Shaping a nanobody against a DUF4440 domain-containing protein from Streptomyces

This site on the Streptomyces DUF4440 domain-containing protein mixes small hydrophobic side chains and exposed backbone with arginines and an aspartate. A binder must cover the nonpolar surface without leaving polar groups buried and unpaired. Structures and outcomes here are computed rather than measured, so every statement about binding rests on a prediction.

Target sequence: MTATDDERIQGLWDAMARGWAEGDAHSFAAVFAEDCDFTTVRGEKPPGRAGIAAGHDQLFRTAYRSTRLDARVQSIRYPRPDLATVNVESTVVASDGTSLARTHALAVVERDVAAGADGAWRITAFHNMVPAPRPATPPASEN

Starting nanobody: EVQLVESGGGVVQPGGSLRLSCVASRIDVSDDFMAWYRQTPGNQRDWLATIGLLDQTFYADSVKGRFTVSRDNAKNTVYLQMNSLRPEDTALYYCRDPLGGYWGQGTLVTVSS

Here is the predicted structure of the unmutated complex.
């Protein structure tokens, strides 16, 4: 049975989550293209796959040590057969089950056209964010 | 050595409010995640609330809507505002980095009529 493009694209986040859980920045970063255009939640732009790996290696040793990534692909759209946009929500979870971060990302994923229809998909752009809190709604007054 | 000091506990009637404080030394609360836990005698510590990345907050269902976690980076302090307190909230309350093993001594909250 041949995996669908949706399944192949979702597999990128599965591989990313495995690398994260192992604290293995190289495995985590392998889903990104070598020259991936990555923007962190703080607006930083690590240079390509190597920069993504280096930044996450530091995180896996410090703020995100012994954590897991729980990623949920929300939508996949195909403007062209070899190009998709992916919206994903992710939660970083500590070993005791508590949530440490919730992020949203827009990813651009592309299939290697030189390999034809069976070419590997990779993330070529990734823009991460944390939603801003909504202003508090005043309690409803009595009518 | 990292030291966490909880304070603000006390005796309060059901429906009352308390604000707990957690002052940290030798770490910067703005750079770390901080969480609140509570423990009754003979039981494990239960997670209650976390202040995480970019001040996102997360709550256990048992306290959601009643408790609010916040931080004041200038004072290196994390707070737990507890409203609508119930007798089952009676416990020893702790703050901690959920990724580290640093426990404070705790602060006792007693909710009784």
């Amino acid at each position: 049975m041949t995996a669908t493009d949706d399944e192949r694209i979702q597999g990128l986040w599965d591989a990313m989550a495995r690398g994260w859980a192992e604290g293995d920045a190289h495995s985590f970063a392998a889903v990104f293209a070598e020259d991936c255009d990555f923007t962190t939640v703080r607006g930083e732009k690590p240079p390509g796959r190597a920069g993504i790996a280096a930044g996450h290696d530091q995180l896996f040793r410090t703020a995100y040590r012994s954590t897991r990534l729980d990623a949920r692909v929300q939508s996949i759209r195909y403007p062209r057969p070899d190009l998709a946009t992916v919206n994903v929500e992710s939660t970083v979870v500590a070993s005791d089950g508590t949530s440490l971060a919730r992020t949203h990302a827009l990813a651009v994923v592309e299939r290697d056209v030189a390999a034809g229809a069976d070419g590997a998909w990779r993330i070529t752009a990734f823009h991460n964010m944390v939603p801003a809190p909504r202003p508090a709604t005043p309690p409803a007054s009595e009518n | 050595e990292v030291q966490l000091v909880e304070s603000g506990g006390g005796v309060v009637q059901p429906g009352g409010s308390l604000r707990l404080s957690c002052v940290a030394s030798r770490i910067d609360v703005s750079d770390d995640f901080m969480a609140w836990y509570r423990q009754t005698p003979g039981n494990q510590r239960d997670w209650l609330a976390t202040i995480g990345l970019l001040d996102q907050t997360f709550y256990a269902d048992s306290v959601k809507g009643r408790f609010t976690v916040s931080r004041d980076n200038a004072k290196n302090t994390v707070y737990l505002q507890m409203n609508s307190l119930r007798p089952e909230d009676t416990a020893l309350y702790y703050c901690r980095d959920p990724l580290g093993g640093y426990w404070g001594q705790g602060t006792l909250v007693t909710v009784s009529s």

Numbering runs sequentially along each chain, without an antibody scheme, and swaps always name binder residues. Each candidate is built on and compared with the template, the best design so far.

1. The first candidate is T50I+P98E. In CDR2, T50 grazes target T98, S99 and L100, while P98 in CDR3 rests on target L100. The modelled interaction gets much weaker, and no reliable pose emerges. A charge beside that leucine may be costly, but either swap could be responsible.

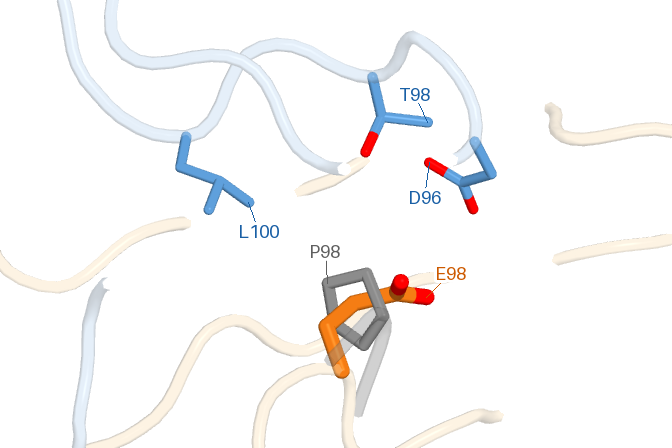
P98E is overlaid on the template's pose near target D96, T98 and L100, with the old side chain gray, the new one orange and target residues blue. Throughout, dashed lines are the polar contacts of just the one model drawn; only those that persist from model to model count as bonds in the text.

2. L54I+F58R changes two CDR2 residues: L54 contacts target V41 and V130, and F58 lies along target S99 to R102. A large predicted loss follows, with the binder's placement uncertain. Arginine brings positive charge toward target R102, a plausible penalty, though the isoleucine may contribute too.

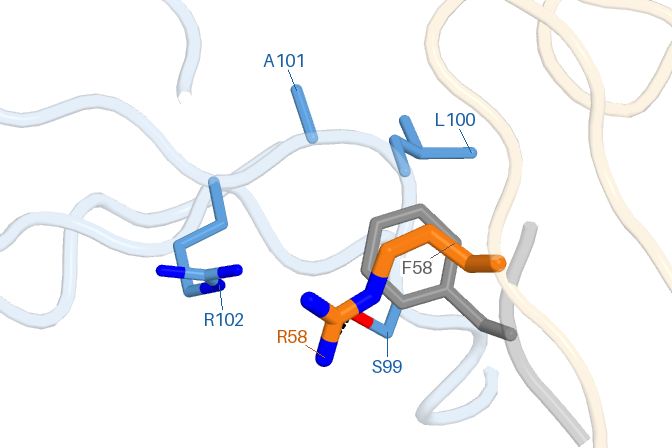
F58R is shown with target S99, L100, A101 and R102.

3. Next comes F33A+Q56W+F58Y. F33 in CDR1 covers target A63, Y64 and L100. Q56 in CDR2 hydrogen-bonds to the backbone of target R102 and touches that residue and V130, with F58 alongside. The modelled interaction weakens sharply, leaving no dependable pose. Removing a ring and replacing a hydrogen-bonding amide could both hurt, but the swaps cannot be separated.

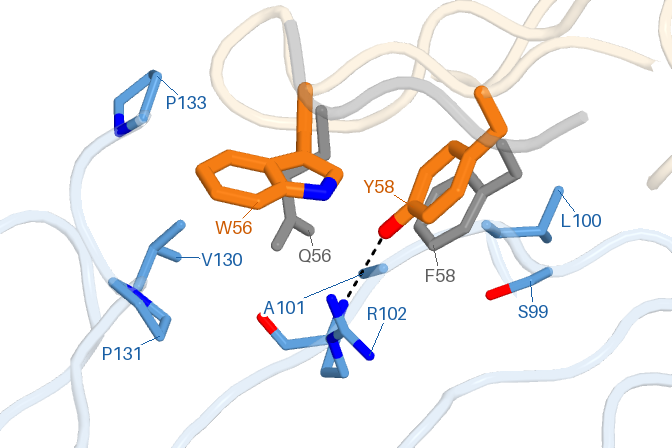
F58Y and Q56W appear with target S99 to R102, V130 and P131.

4. L53W+F58T+L99M alters F58 and two leucines. L53 in CDR2 shares a backbone hydrogen bond with target L100 and touches A101; L99 in CDR3 meets target A63, A94 and L100. The predicted loss is large, and the complex is poorly defined. Tryptophan may crowd the interface, while threonine covers less surface than phenylalanine.

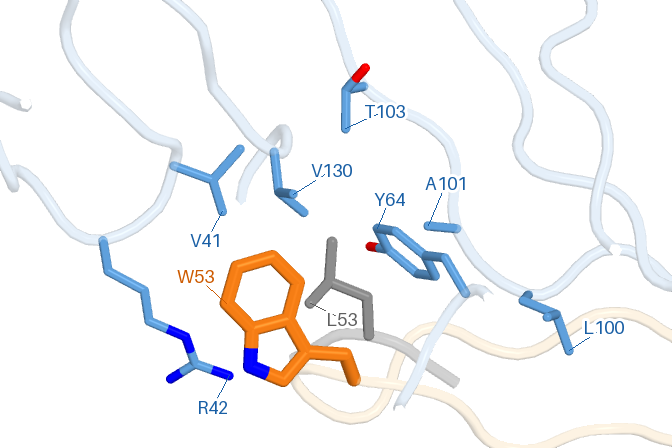
L53W is overlaid on the template's pose among target V41, Y64, L100, A101 and V130.

5. F33L replaces only the ring over target A63, Y64 and L100. The modelled interaction becomes far weaker, with no trustworthy pose. Since leucine is also nonpolar, this patch probably needs the size or flat shape of phenylalanine.

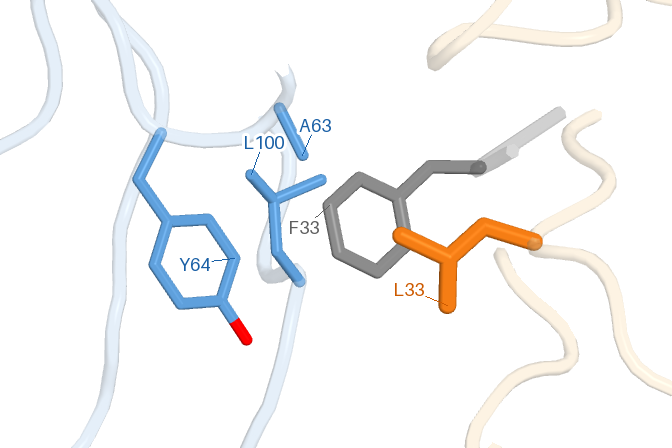
F33L is shown against target A63, Y64 and L100.

6. L53W now appears alone, at the residue lying against target L100 and A101. The result is a large predicted loss and an unsettled pose. This swap is therefore enough to disrupt the model, probably because an indole is too bulky where the two backbones approach.

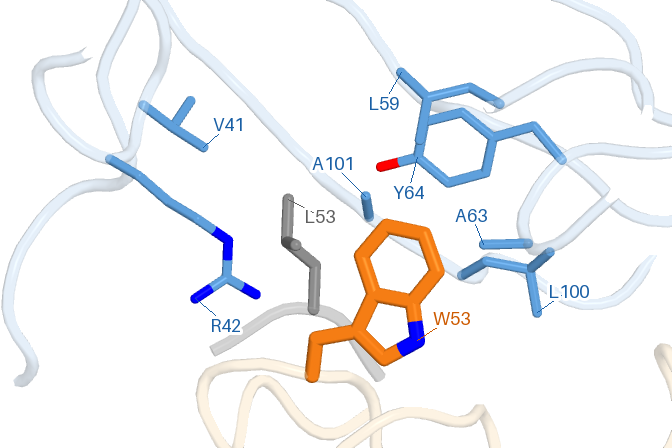
L53W is overlaid on the template's pose near target V41, R42, Y64, L100 and A101.

7. F33Y+L99D changes two residues that both touch target A63 and L100. The modelled interaction is much weaker, and the binder finds no convincing position. Both swaps put polar groups on nonpolar surface, where shedding water may cost more than they recover.

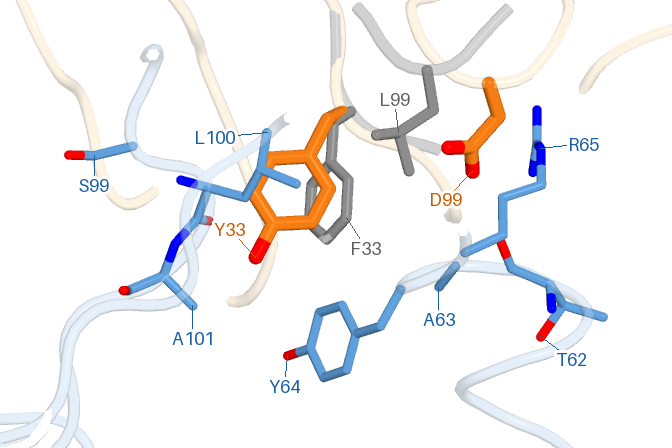
L99D and F33Y are overlaid on the template's pose beside target T62 to R65 and L100.

8. L54I+L99I exchanges two leucines for their isomer, one on target V41 and V130, the other on target A63, A94 and L100. This gives a predicted loss, again without a reliable pose. Isoleucine branches closer to the backbone, which may spoil the fit at either position.

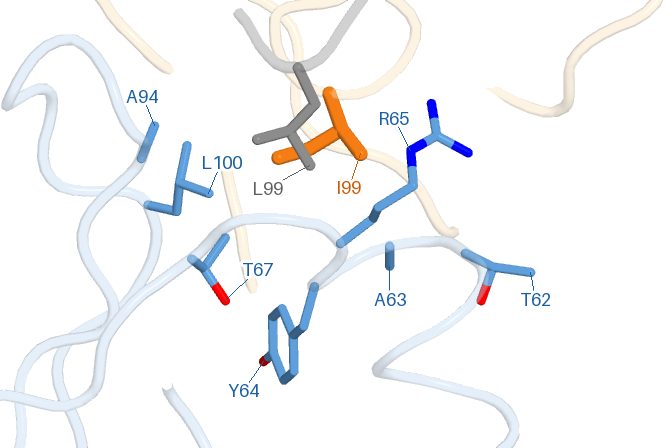
L99I is shown near target A63, R65, A94 and L100.

9. P98T+L99I changes adjacent CDR3 residues, both resting on target L100. The modelled interaction gets stronger, and this candidate becomes the template. Binder T98 only brushes target L100, while I99 keeps target A63 and makes a backbone hydrogen bond to target R65. Removing proline may let the loop resettle, although neither swap is isolated. With isoleucine acceptable at 99 here, L54I becomes the likelier culprit in candidate 8.

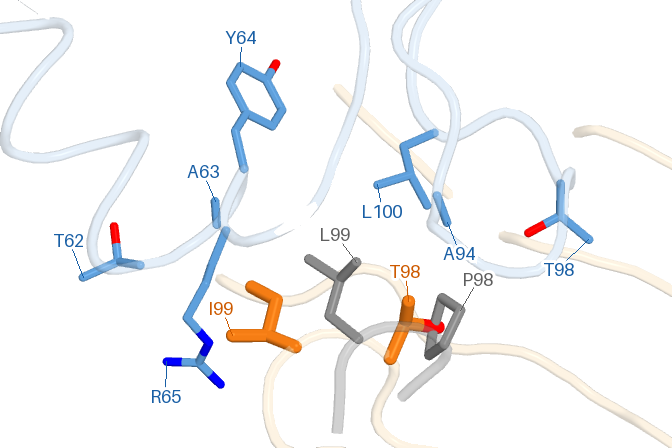
L99I and P98T appear with target A63, R65, A94, T98 and L100.

10. L54I+F58Y revisits the leucine on target V41 and V130 and the ring along target S99 to R102. A large predicted loss results, and the pose is unresolved. Altered branching or a poorly accommodated hydroxyl could explain it.

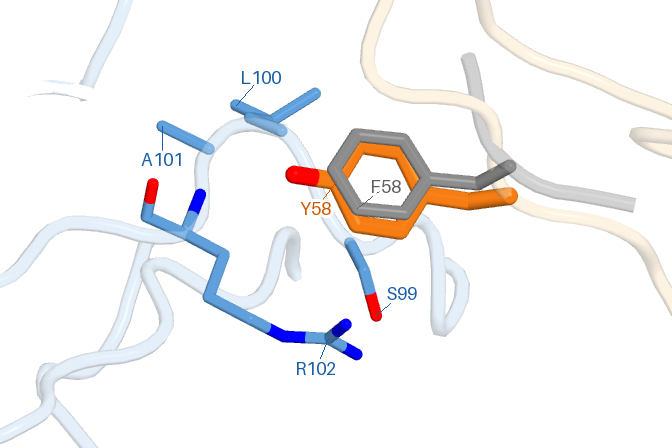
F58Y is shown beside target S99 to R102.

11. F58L alone replaces the ring along target S99 to R102. The modelled interaction is essentially unchanged, so the template stays. Leucine touches the same four residues, suggesting that aromaticity is dispensable here. Binder Y37 gains a hydrogen bond to target T98, T50 gains one to the target S99 backbone, and W47 reaches S99. Perhaps offsetting this, F33 leaves target A63 and L53 loses its backbone bond to target L100.

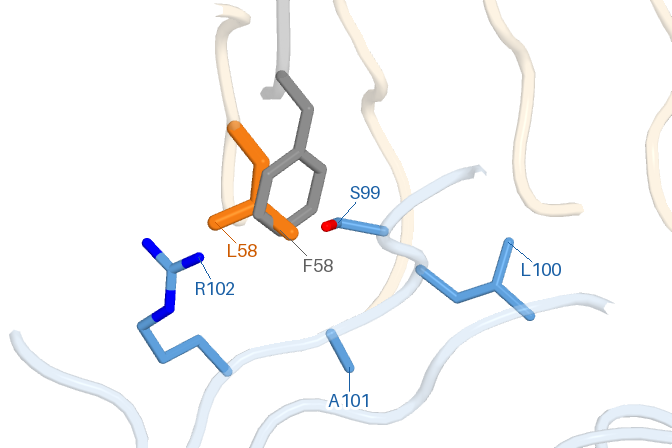
F58L is shown with target S99, L100, A101 and R102.

12. F58L+G101N combines that swap with one at a CDR3 glycine lacking steady target contact. There is a predicted gain, and both swaps enter the template. Contacts shift as in candidate 11, except that binder Y37 also loses its hydrogen bond to target D96. Because F58L alone is neutral, G101N appears to make the difference. N101 has no steady contact either, so the contacts do not explain why.

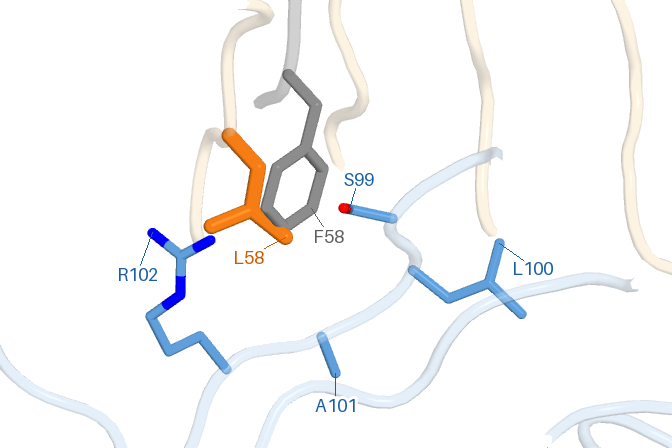
F58L appears against target S99 to R102.

13. Q56Y+I99Y replaces the glutamine bonded to the target R102 backbone and the isoleucine on target A63. The modelled interaction falls off steeply, with no credible pose. Tyrosine probably cannot reproduce the amide's hydrogen-bond geometry, and either ring may be too large.

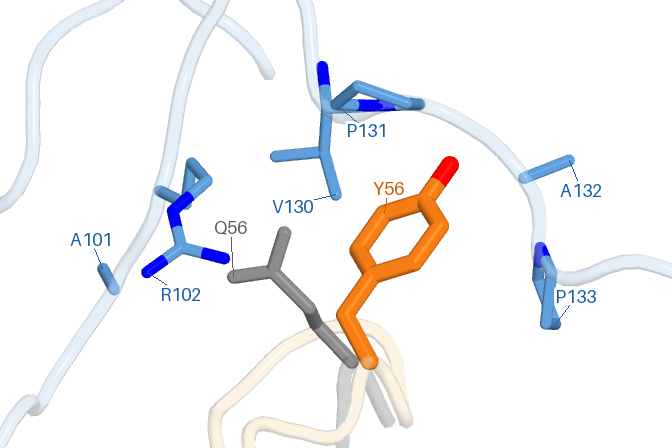
Q56Y is overlaid on the template's pose near target A101, R102, V130 and P131.

14. G100N changes another CDR3 glycine with no steady target contact. The modelled interaction strengthens, and the swap is carried forward. N100 makes no lasting contact in this model, but binder F33 regains target A63. The effect may be indirect, with asparagine restricting a flexible loop.

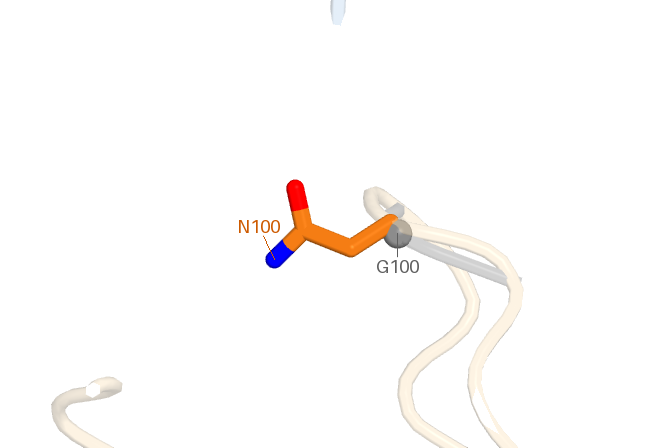
G100N is shown with no target residue close enough to draw.

15. L58E swaps the leucine covering target S99 to R102 for an acid. The predicted loss is large, and no firm pose remains. Although target R102 is nearby, position 58 apparently needs nonpolar packing more than an opposite charge, consistent with phenylalanine and leucine both serving.

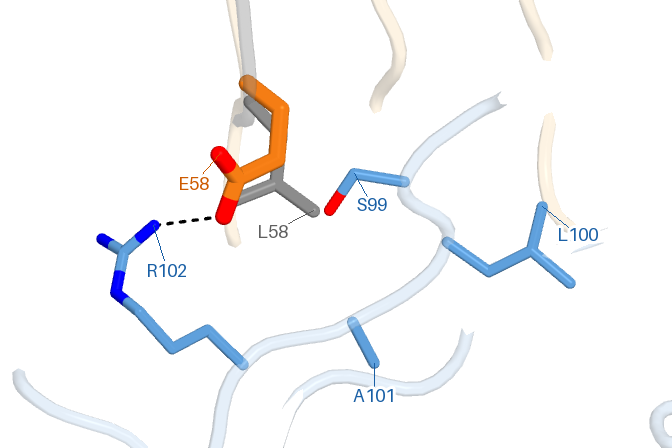
L58E is shown beside target S99, L100, A101 and R102.

16. L54I+Q56N alters L54, now touching target V41, R42 and V130, and shortens the amide bonded to the target R102 backbone. The modelled interaction gets far weaker, with placement again uncertain. Asparagine may not reach that backbone, but L54I accompanies a predicted loss wherever it appears, so the blame is unclear.

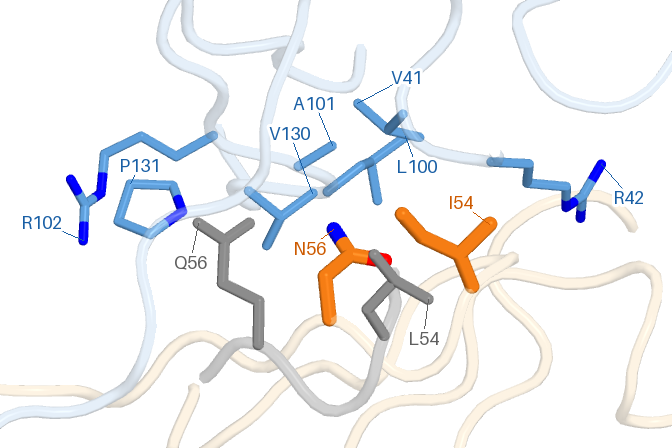
L54I and Q56N appear with target V41, R42, R102 and V130.

17. D28T+D32K+T98V changes two CDR1 aspartates without steady contacts, plus binder T98, which now rests on target L100. A predicted gain makes this the new template. V98 touches target T98 as well as L100, and binder Y37 also packs against target T98. I99 trades target A63 for packing and a backbone hydrogen bond with target R65. Valine plausibly suits this patch better than threonine, but the CDR1 charge changes may matter even though neither new residue makes steady contact.

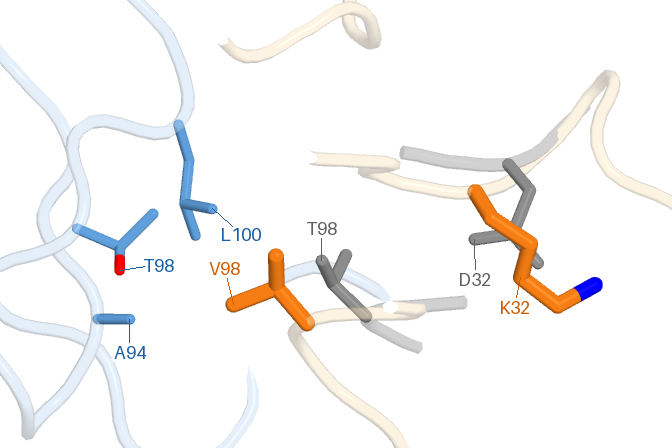
T98V and D32K are shown with target A94, T98 and L100.

18. I99Q replaces the isoleucine lying against target R65 and bonded to it through the backbone. The modelled interaction holds about level, and the template is retained. Q99 keeps that bond, adds hydrogen bonds to the backbone of target A63 and R65, and touches target L100, while binder Y37 loses its packing on target T98. The new bonds may only repay the cost of taking an amide out of water.

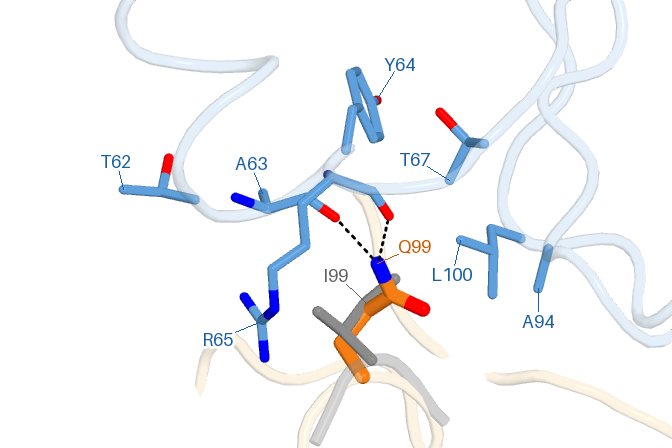
I99Q is shown among target A63, Y64, R65, A94 and L100.

The best design is candidate 17, carrying D28T+D32K+F58L+P98V+L99I+G100N+G101N. Its modelled interaction is far stronger than that of the starting nanobody, and its interface is confidently predicted.

Final nanobody: EVQLVESGGGVVQPGGSLRLSCVASRITVSDKFMAWYRQTPGNQRDWLATIGLLDQTLYADSVKGRFTVSRDNAKNTVYLQMNSLRPEDTALYYCRDVINNYWGQGTLVTVSS

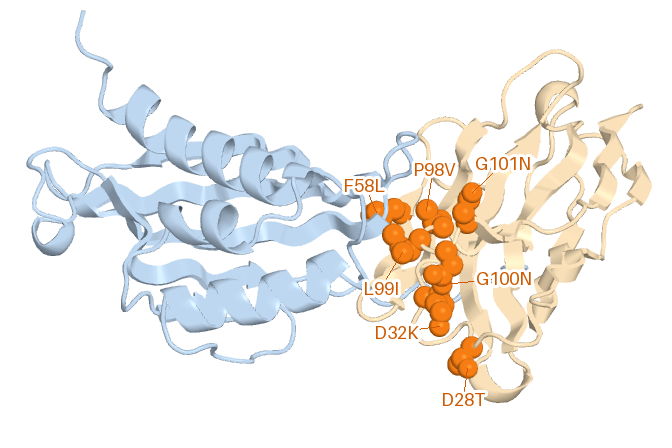
The final complex shows the target in pale blue, the binder in pale orange and side chains that differ from the start as orange spheres.

The predictions favor nonpolar cover around target L100, supplied by binder F33, L58 and V98. Position 33 prefers phenylalanine to leucine, whereas 58 accepts either. Binder L53 and L54 cover target V41 and V130, and framework W47 lies on target T98 and S99.

Polar partners complete the final model. Binder Q56 and T50 bond to the backbone of target R102 and S99 respectively, Y37 bonds to target T98, and R96 forms a salt bridge with target D96. Target R65 is held by the backbone of binder 99, where isoleucine or glutamine serves, and by N100. Asparagine is favored over glycine at binder 100 and, alongside L58, at 101, possibly through loop shape.

The predictions argue against tryptophan at binder 53, glutamate at 58 and leucine at 33. Isoleucine at 54, replacements for Q56 and acids at 98 or 99 also look unfavorable, though that evidence comes only from combined swaps.